# Nanobody mutations at the helical face of a tetratricopeptide repeat protein

An arginine projects from a helix of the target, a tetratricopeptide repeat protein from Planctomycetota, and meets all three binding loops (CDRs) of the starting nanobody. Every structure and binding outcome described here is computed rather than measured. Residues are numbered sequentially along each chain.

Target sequence: MRGDLQWHKTELAAREANGRGDRELAIQLMAQAVTEARDPSLPWHELQSALAGSALFHEHVTFDFALAMAHYRESHEILSSNIGADARESVSFAECMAECAAKLLDDSD

Starting nanobody: QVQLQESGGGLVQAGGSLRVSCAASGRSLSRYDVAWFRQAPGKEREFLAAMLPGGYTYYGDSVRGRFTISRDYAKNSVDLQLDGLRPEDTAVYYCAATNNLGDPLRPENYDYWGQGTQVTVSS

This arginine, Arg15, forms a salt bridge with the binder's Asp33, packs against its Leu52 and Pro104, and hydrogen-bonds to the CDR3 backbone. Nearby, the target exposes Leu12 and a hydrophobic patch of Leu56, Phe57 and Val61. Each variant is built on the current lead, the best design up to that point.

## 1. Leu101Glu

In CDR3, Leu101 rests on the target's Leu56, Phe57 and Val61, and its backbone hydrogen-bonds to Asn18. Introduced into this binder, Leu101Glu is a predicted setback for binding. Glutamate keeps these contacts and adds a salt bridge with Arg15, but hydrogen bonds from the binder's Tyr58 and Asp103 disappear. Placing a charge against a hydrophobic patch probably costs more than the bridge returns.

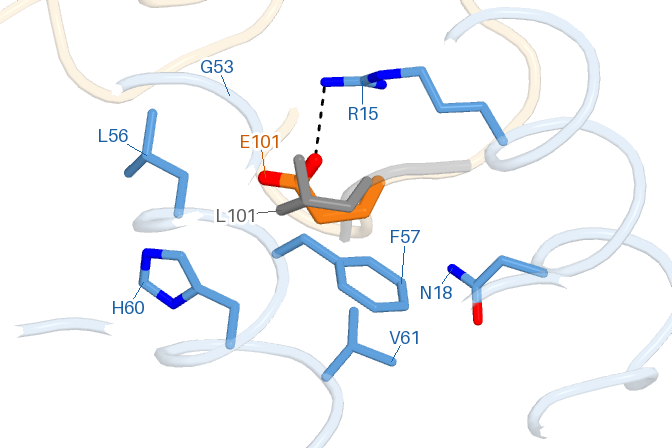
Leu101Glu near target Arg15, Asn18, Leu56, Phe57 and Val61, with the old side chain gray, the new one orange and target residues blue. Here and below, any dashes link polar atoms that lie close in one sampled model; the description keeps to bonds found in a majority of the models.

## 2. Tyr58Arg

Tyr58 of CDR2 packs against the target's Leu12 and hydrogen-bonds to the His8 backbone. The predicted affinity for Tyr58Arg is essentially unaltered. Arginine loses the hydrogen bond but still lies against Leu12, suggesting that its long aliphatic stem can substitute for the ring.

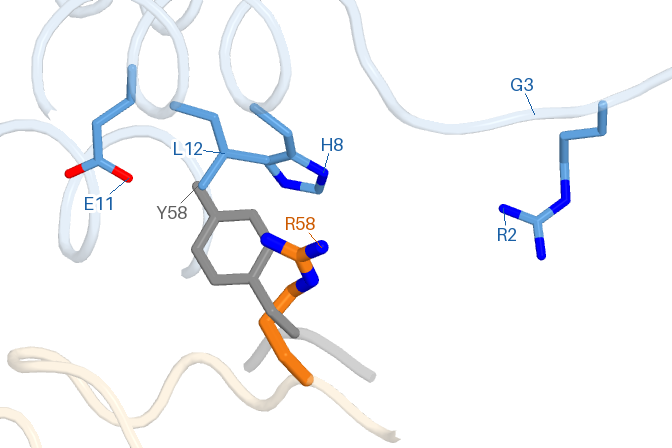
Tyr58Arg beside target His8, Glu11 and Leu12.

## 3. Tyr56His

Tyr56, also in CDR2, contacts the target's Gly3, Trp7 and His8, hydrogen-bonding to Gly3 and His8. If Tyr56His is engineered into this binder, the target is expected to find it a tighter partner. Histidine stays on Trp7 and hydrogen-bonds to Glu11, as the binder's Tyr58 now does too. The smaller polar ring may fit better beside this helix. The variant becomes the current lead.

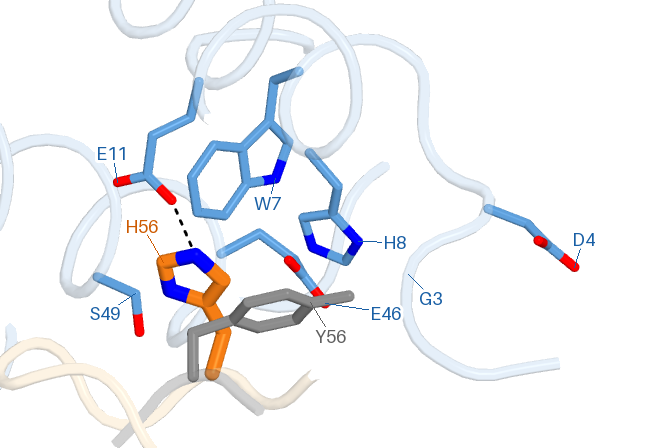
Tyr56His among target Gly3, Trp7, His8 and Glu11.

## 4. Gly55Thr

Gly55 of CDR2 only grazes the target's Ser49. Benchmarked against the current lead, Gly55Thr ranks lower for predicted binding. Threonine merely brushes His45 and Ser49, while hydrogen bonds from binder Arg31 to His60 and binder Tyr58 to Glu11 are lost. A branched residue may strain a loop shape that glycine adopts easily.

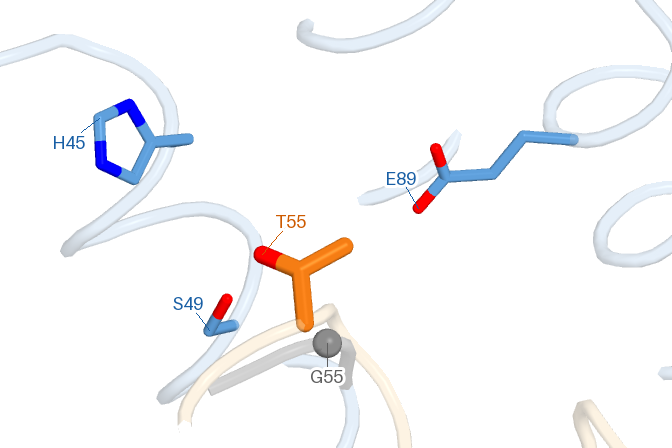
Gly55Thr near target His45 and Ser49.

## 5. Gly54Tyr

The neighbouring Gly54 makes a backbone hydrogen bond to the target's Ser49. Gly54Tyr is modelled as a neutral change for binding. The ring reaches Ala52, Phe93 and Cys96, but the Ser49 bond goes, as does the one from binder Ser30 to Ser92. New packing and lost bonds appear to cancel.

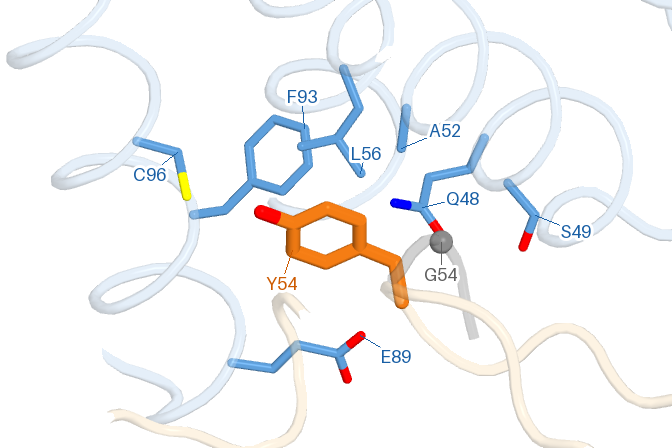
Gly54Tyr with target Ser49, Ala52, Phe93 and Cys96.

## 6. Tyr59Met

Tyr59 of CDR2 leans on Arg2, near the target's amino terminus. With Tyr59Met, computed affinity remains about the same. Methionine finds no lasting contact with the target, so the original packing probably contributes little.

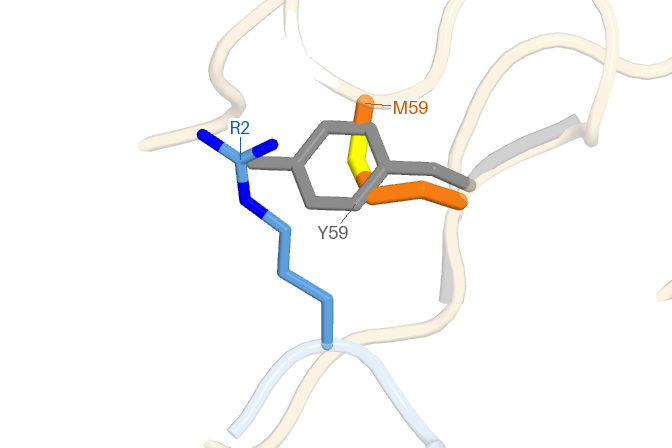
Tyr59Met near target Arg2.

## 7. Leu101Gly

In the current lead, Leu101 packs against the target's Arg15 as well as the hydrophobic patch. The target is predicted to find Leu101Gly an essentially unchanged partner. Only the backbone hydrogen bond to Asn18 survives. The contacts do not explain why losing so much packing is tolerated, but an empty site is evidently less troublesome than glutamate was.

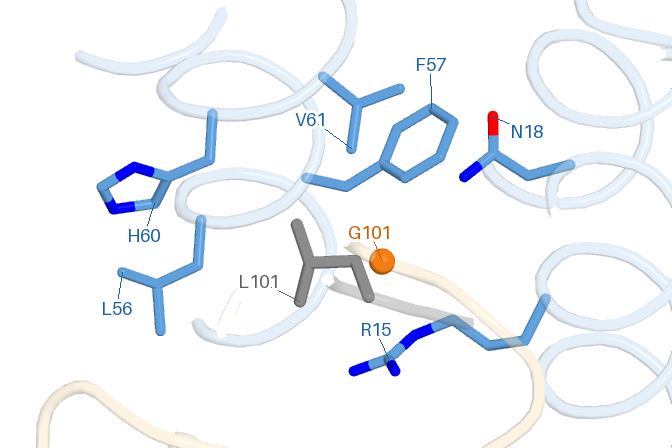
Leu101Gly facing target Arg15, Asn18, Leu56, Phe57 and Val61.

## 8. Gly54Arg and Leu101Trp

These mutations replace Gly54, bonded to the target's Ser49, and Leu101, on the hydrophobic patch. The variant falls below the current lead in predicted binding. Arginine loses the Ser49 bond, packs on Ala52, Leu56 and Phe93, and hydrogen-bonds to Ser92 in place of the binder's Ser30. Tryptophan extends leucine's contacts to His60. The added bulk may crowd the interface, though neither mutation can be blamed individually.

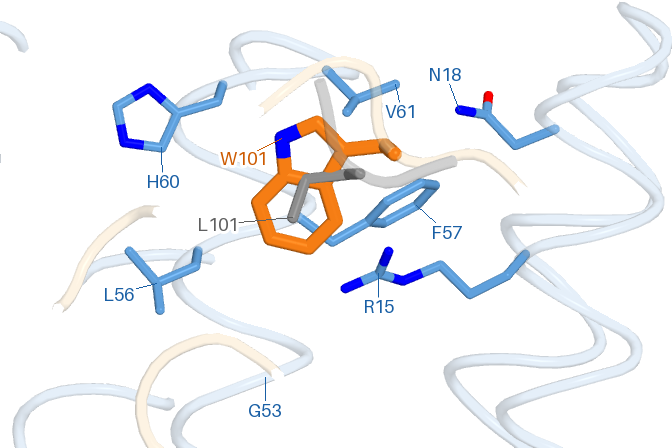
Leu101Trp with target Arg15, Leu56, Phe57, His60 and Val61.

## 9. His56Pro and Leu101Phe

The binder's His56 touches Trp7 and hydrogen-bonds to Glu11, while its Leu101 covers the hydrophobic patch. Together, His56Pro and Leu101Phe are expected to set binding back. Phenylalanine reproduces leucine's contacts, whereas proline keeps only Trp7. The binder also loses Tyr58's bond to Glu11, Pro104's packing on Arg15 and Leu105's on Leu12. Proline may distort CDR2, but its effect is not isolated.

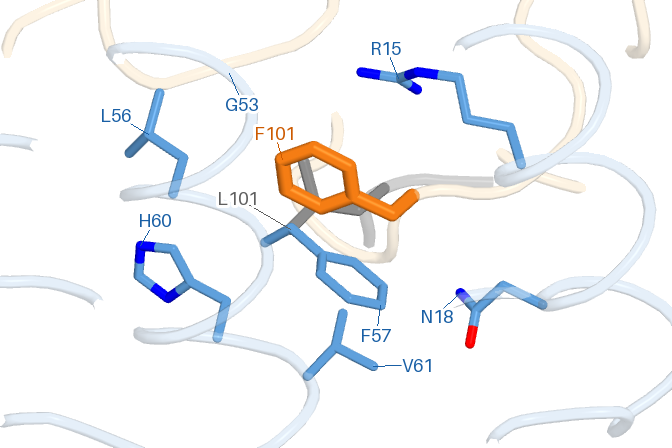
Leu101Phe against target Arg15, Leu56, Phe57 and Val61.

## 10. Asp33Arg and Leu101Phe

Asp33 of CDR1 forms the salt bridge with the target's Arg15, against which Leu101 also packs. Predicted affinity for Asp33Arg with Leu101Phe is severely compromised. The binder cannot be placed reliably, so its new contacts are uncertain. Repulsion between the introduced arginine and Arg15 is a plausible cause, although the mutations are not separated here.

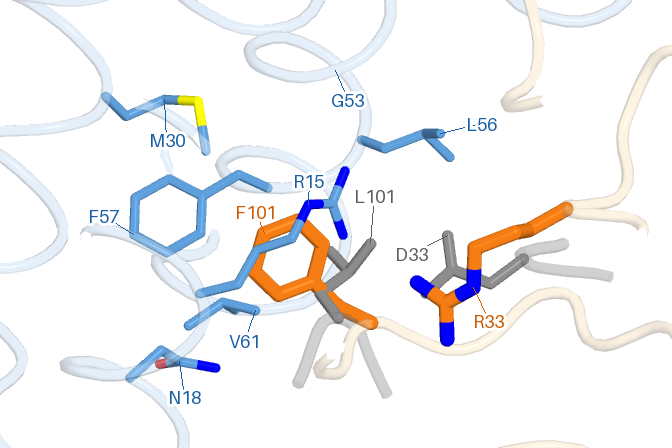
Leu101Phe and Asp33Arg, with target Arg15, Asn18 and Phe57.

## 11. Leu101Phe and Leu105Phe

Both leucines belong to CDR3, with Leu101 on the target's hydrophobic patch and Leu105 on its Leu12. With Leu101Phe and Leu105Phe, the target is predicted to gain a tighter partner. Phe101 keeps the Asn18 backbone bond and now nestles among Ala14, Arg15, Asn18, Met30 and Phe57, while Phe105 covers Leu12. Fuller hydrophobic packing may outweigh the loss of hydrogen bonds from the binder's Arg31 and Tyr58. Both mutations pass into the current lead, sharing the credit.

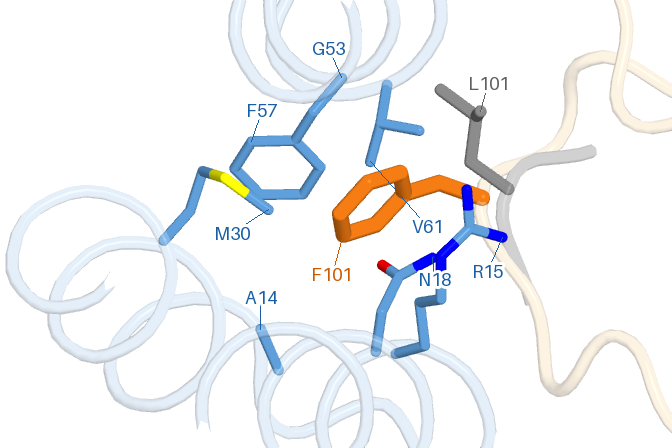
Leu101Phe among target Ala14, Arg15, Asn18, Met30 and Phe57.

## 12. Asp33Leu

Asp33 still pairs with the target's Arg15. Set against the current lead, Asp33Leu ranks far lower for computed binding. Leucine scarcely reaches Arg15, and the binder's hydrogen bonds to Glu11, Asn18 and Glu89 vanish. Since an uncharged replacement is enough to do this, the salt bridge probably anchors the wider interface.

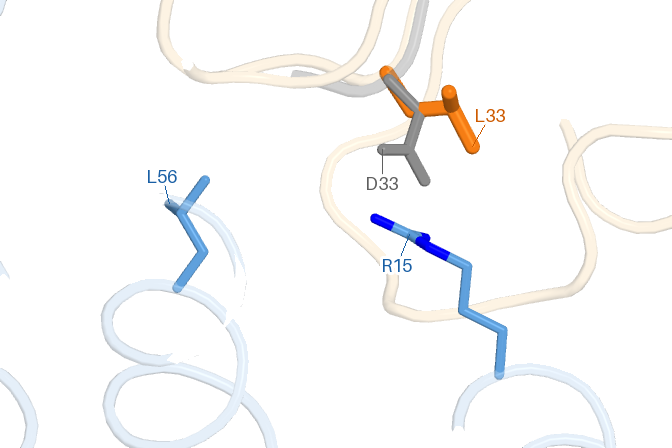
Asp33Leu near target Arg15 and Leu56.

## 13. Phe101Gly and Phe105Met

Phe101 sits between the target's Arg15, Met30 and Phe57, and Phe105 lies on Leu12. Introducing Phe101Gly and Phe105Met is a setback for modelled binding. Glycine retains just the Asn18 backbone bond, and methionine still contacts Leu12. The binder's Tyr58 regains its hydrogen bonds, which apparently cannot offset the loss of both rings. Each mutation's share is unknown.

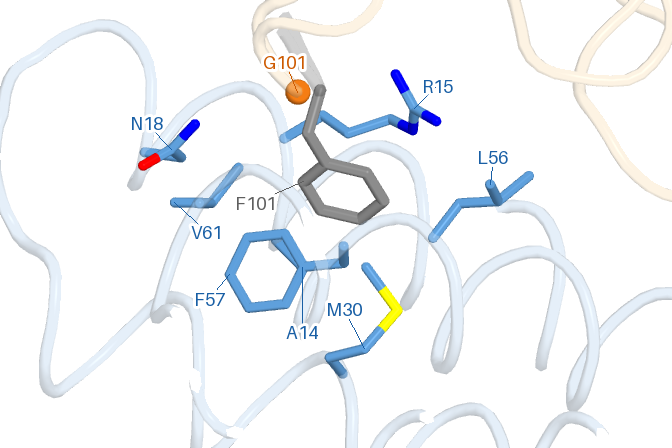
Phe101Gly facing target Ala14, Arg15, Asn18, Met30 and Phe57.

## 14. Arg31Asn

Arg31 of CDR1 forms a salt bridge with the target's Glu99, hydrogen-bonds to the Glu95 backbone and packs on Cys96. Predicted affinity for Arg31Asn is improved. Asparagine keeps only Cys96. Elsewhere in the binder, Pro53 gains packing on Ala52, Asn99 hydrogen-bonds to His60, and His56 trades Trp7 and Glu11 for His8. The shorter side chain may let the loops settle differently, though the contacts offer no clear explanation. This variant becomes the current lead.

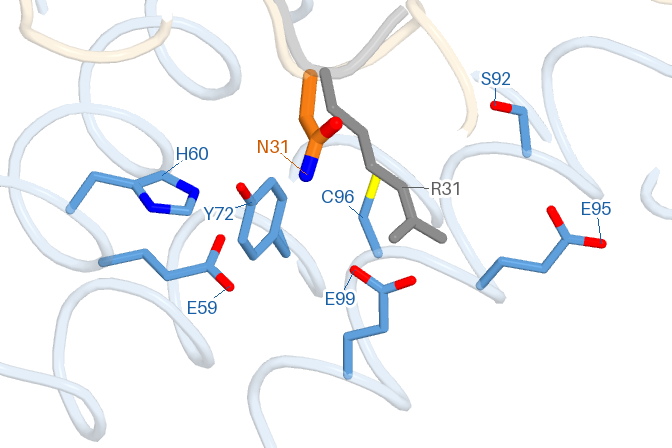
Arg31Asn near target His60, Glu95, Cys96 and Glu99.

## 15. Phe105Leu

Phe105 packs against the target's Leu12, and Phe105Leu restores the starting residue. The target is expected to find this variant a much looser partner. Leucine makes no persistent contact with the target. This single mutation shows that Phe105 matters in the current lead, probably because its ring spans a gap that leucine cannot fill in this arrangement.

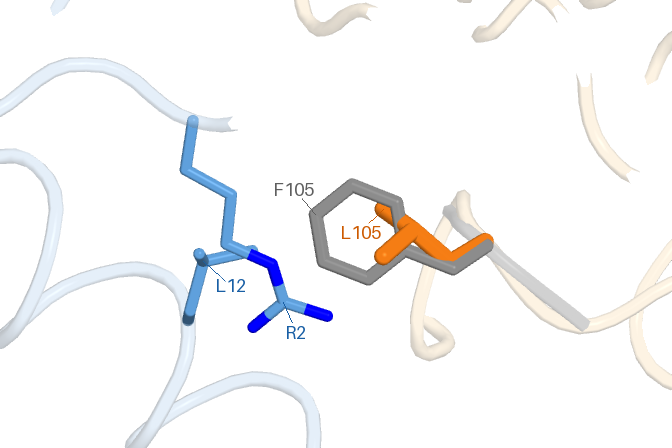
Phe105Leu near target Arg2 and Leu12.

## 16. Phe105Tyr

Phe105Tyr adds a hydroxyl to the binder ring that rests on the target's Leu12. Compared with the current lead, the variant ranks lower for predicted binding. Tyrosine makes only glancing contact with Leu12. Its hydroxyl may demand water or a polar partner, drawing the ring off this nonpolar surface.

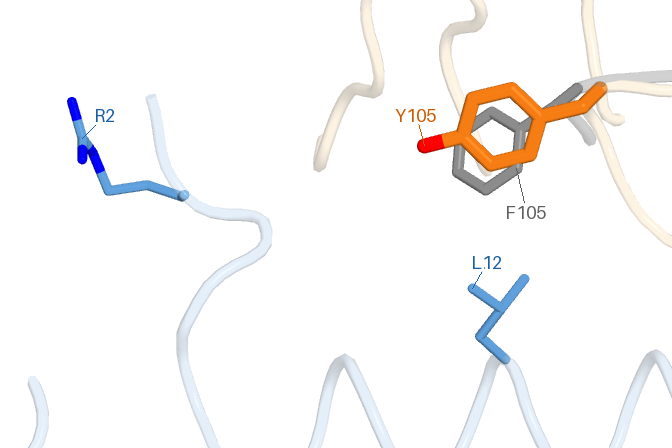
Phe105Tyr near target Arg2 and Leu12.

## What the target asks of a binder

The best design is variant 14, which carries Arg31Asn, Tyr56His, Leu101Phe and Leu105Phe. Its interface is modelled with confidence, and its predicted binding is far better than that of the starting nanobody.

Final sequence: QVQLQESGGGLVQAGGSLRVSCAASGRSLSNYDVAWFRQAPGKEREFLAAMLPGGHTYYGDSVRGRFTISRDYAKNSVDLQLDGLRPEDTAVYYCAATNNFGDPFRPENYDYWGQGTQVTVSS

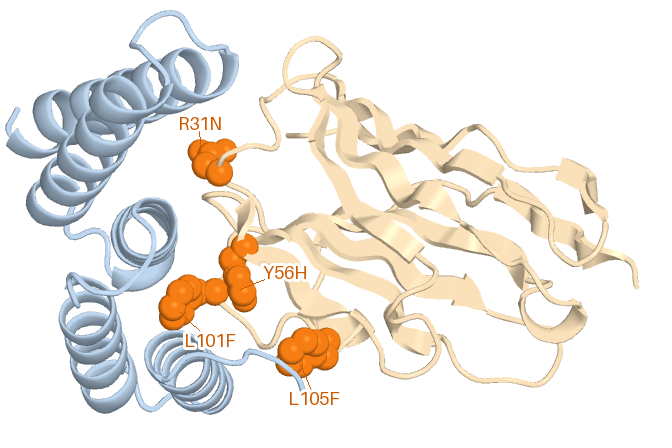
The final complex, with the target pale blue, the binder pale orange and side chains that differ from the start as orange spheres.

The predictions favor aspartate at binder position 33, opposite the target's Arg15, and phenylalanine at 105, over Leu12. Position 101 holds Asn18 through its backbone and accommodates phenylalanine against Met30 and Phe57, although that ring's own contribution is never isolated. Histidine is preferred to tyrosine at binder position 56, and asparagine to arginine at 31. Positions 54, 58 and 59 each tolerate the single substitution tried.

The changes to avoid are removing the negative charge at 33, introducing one at 101, replacing Gly55 with threonine, and shrinking or hydroxylating the ring at 105. Extra salt bridges are no guarantee of better predicted binding: the models favor keeping the pairing of Asp33 with Arg15 and fitting nonpolar side chains closely to the surfaces around it.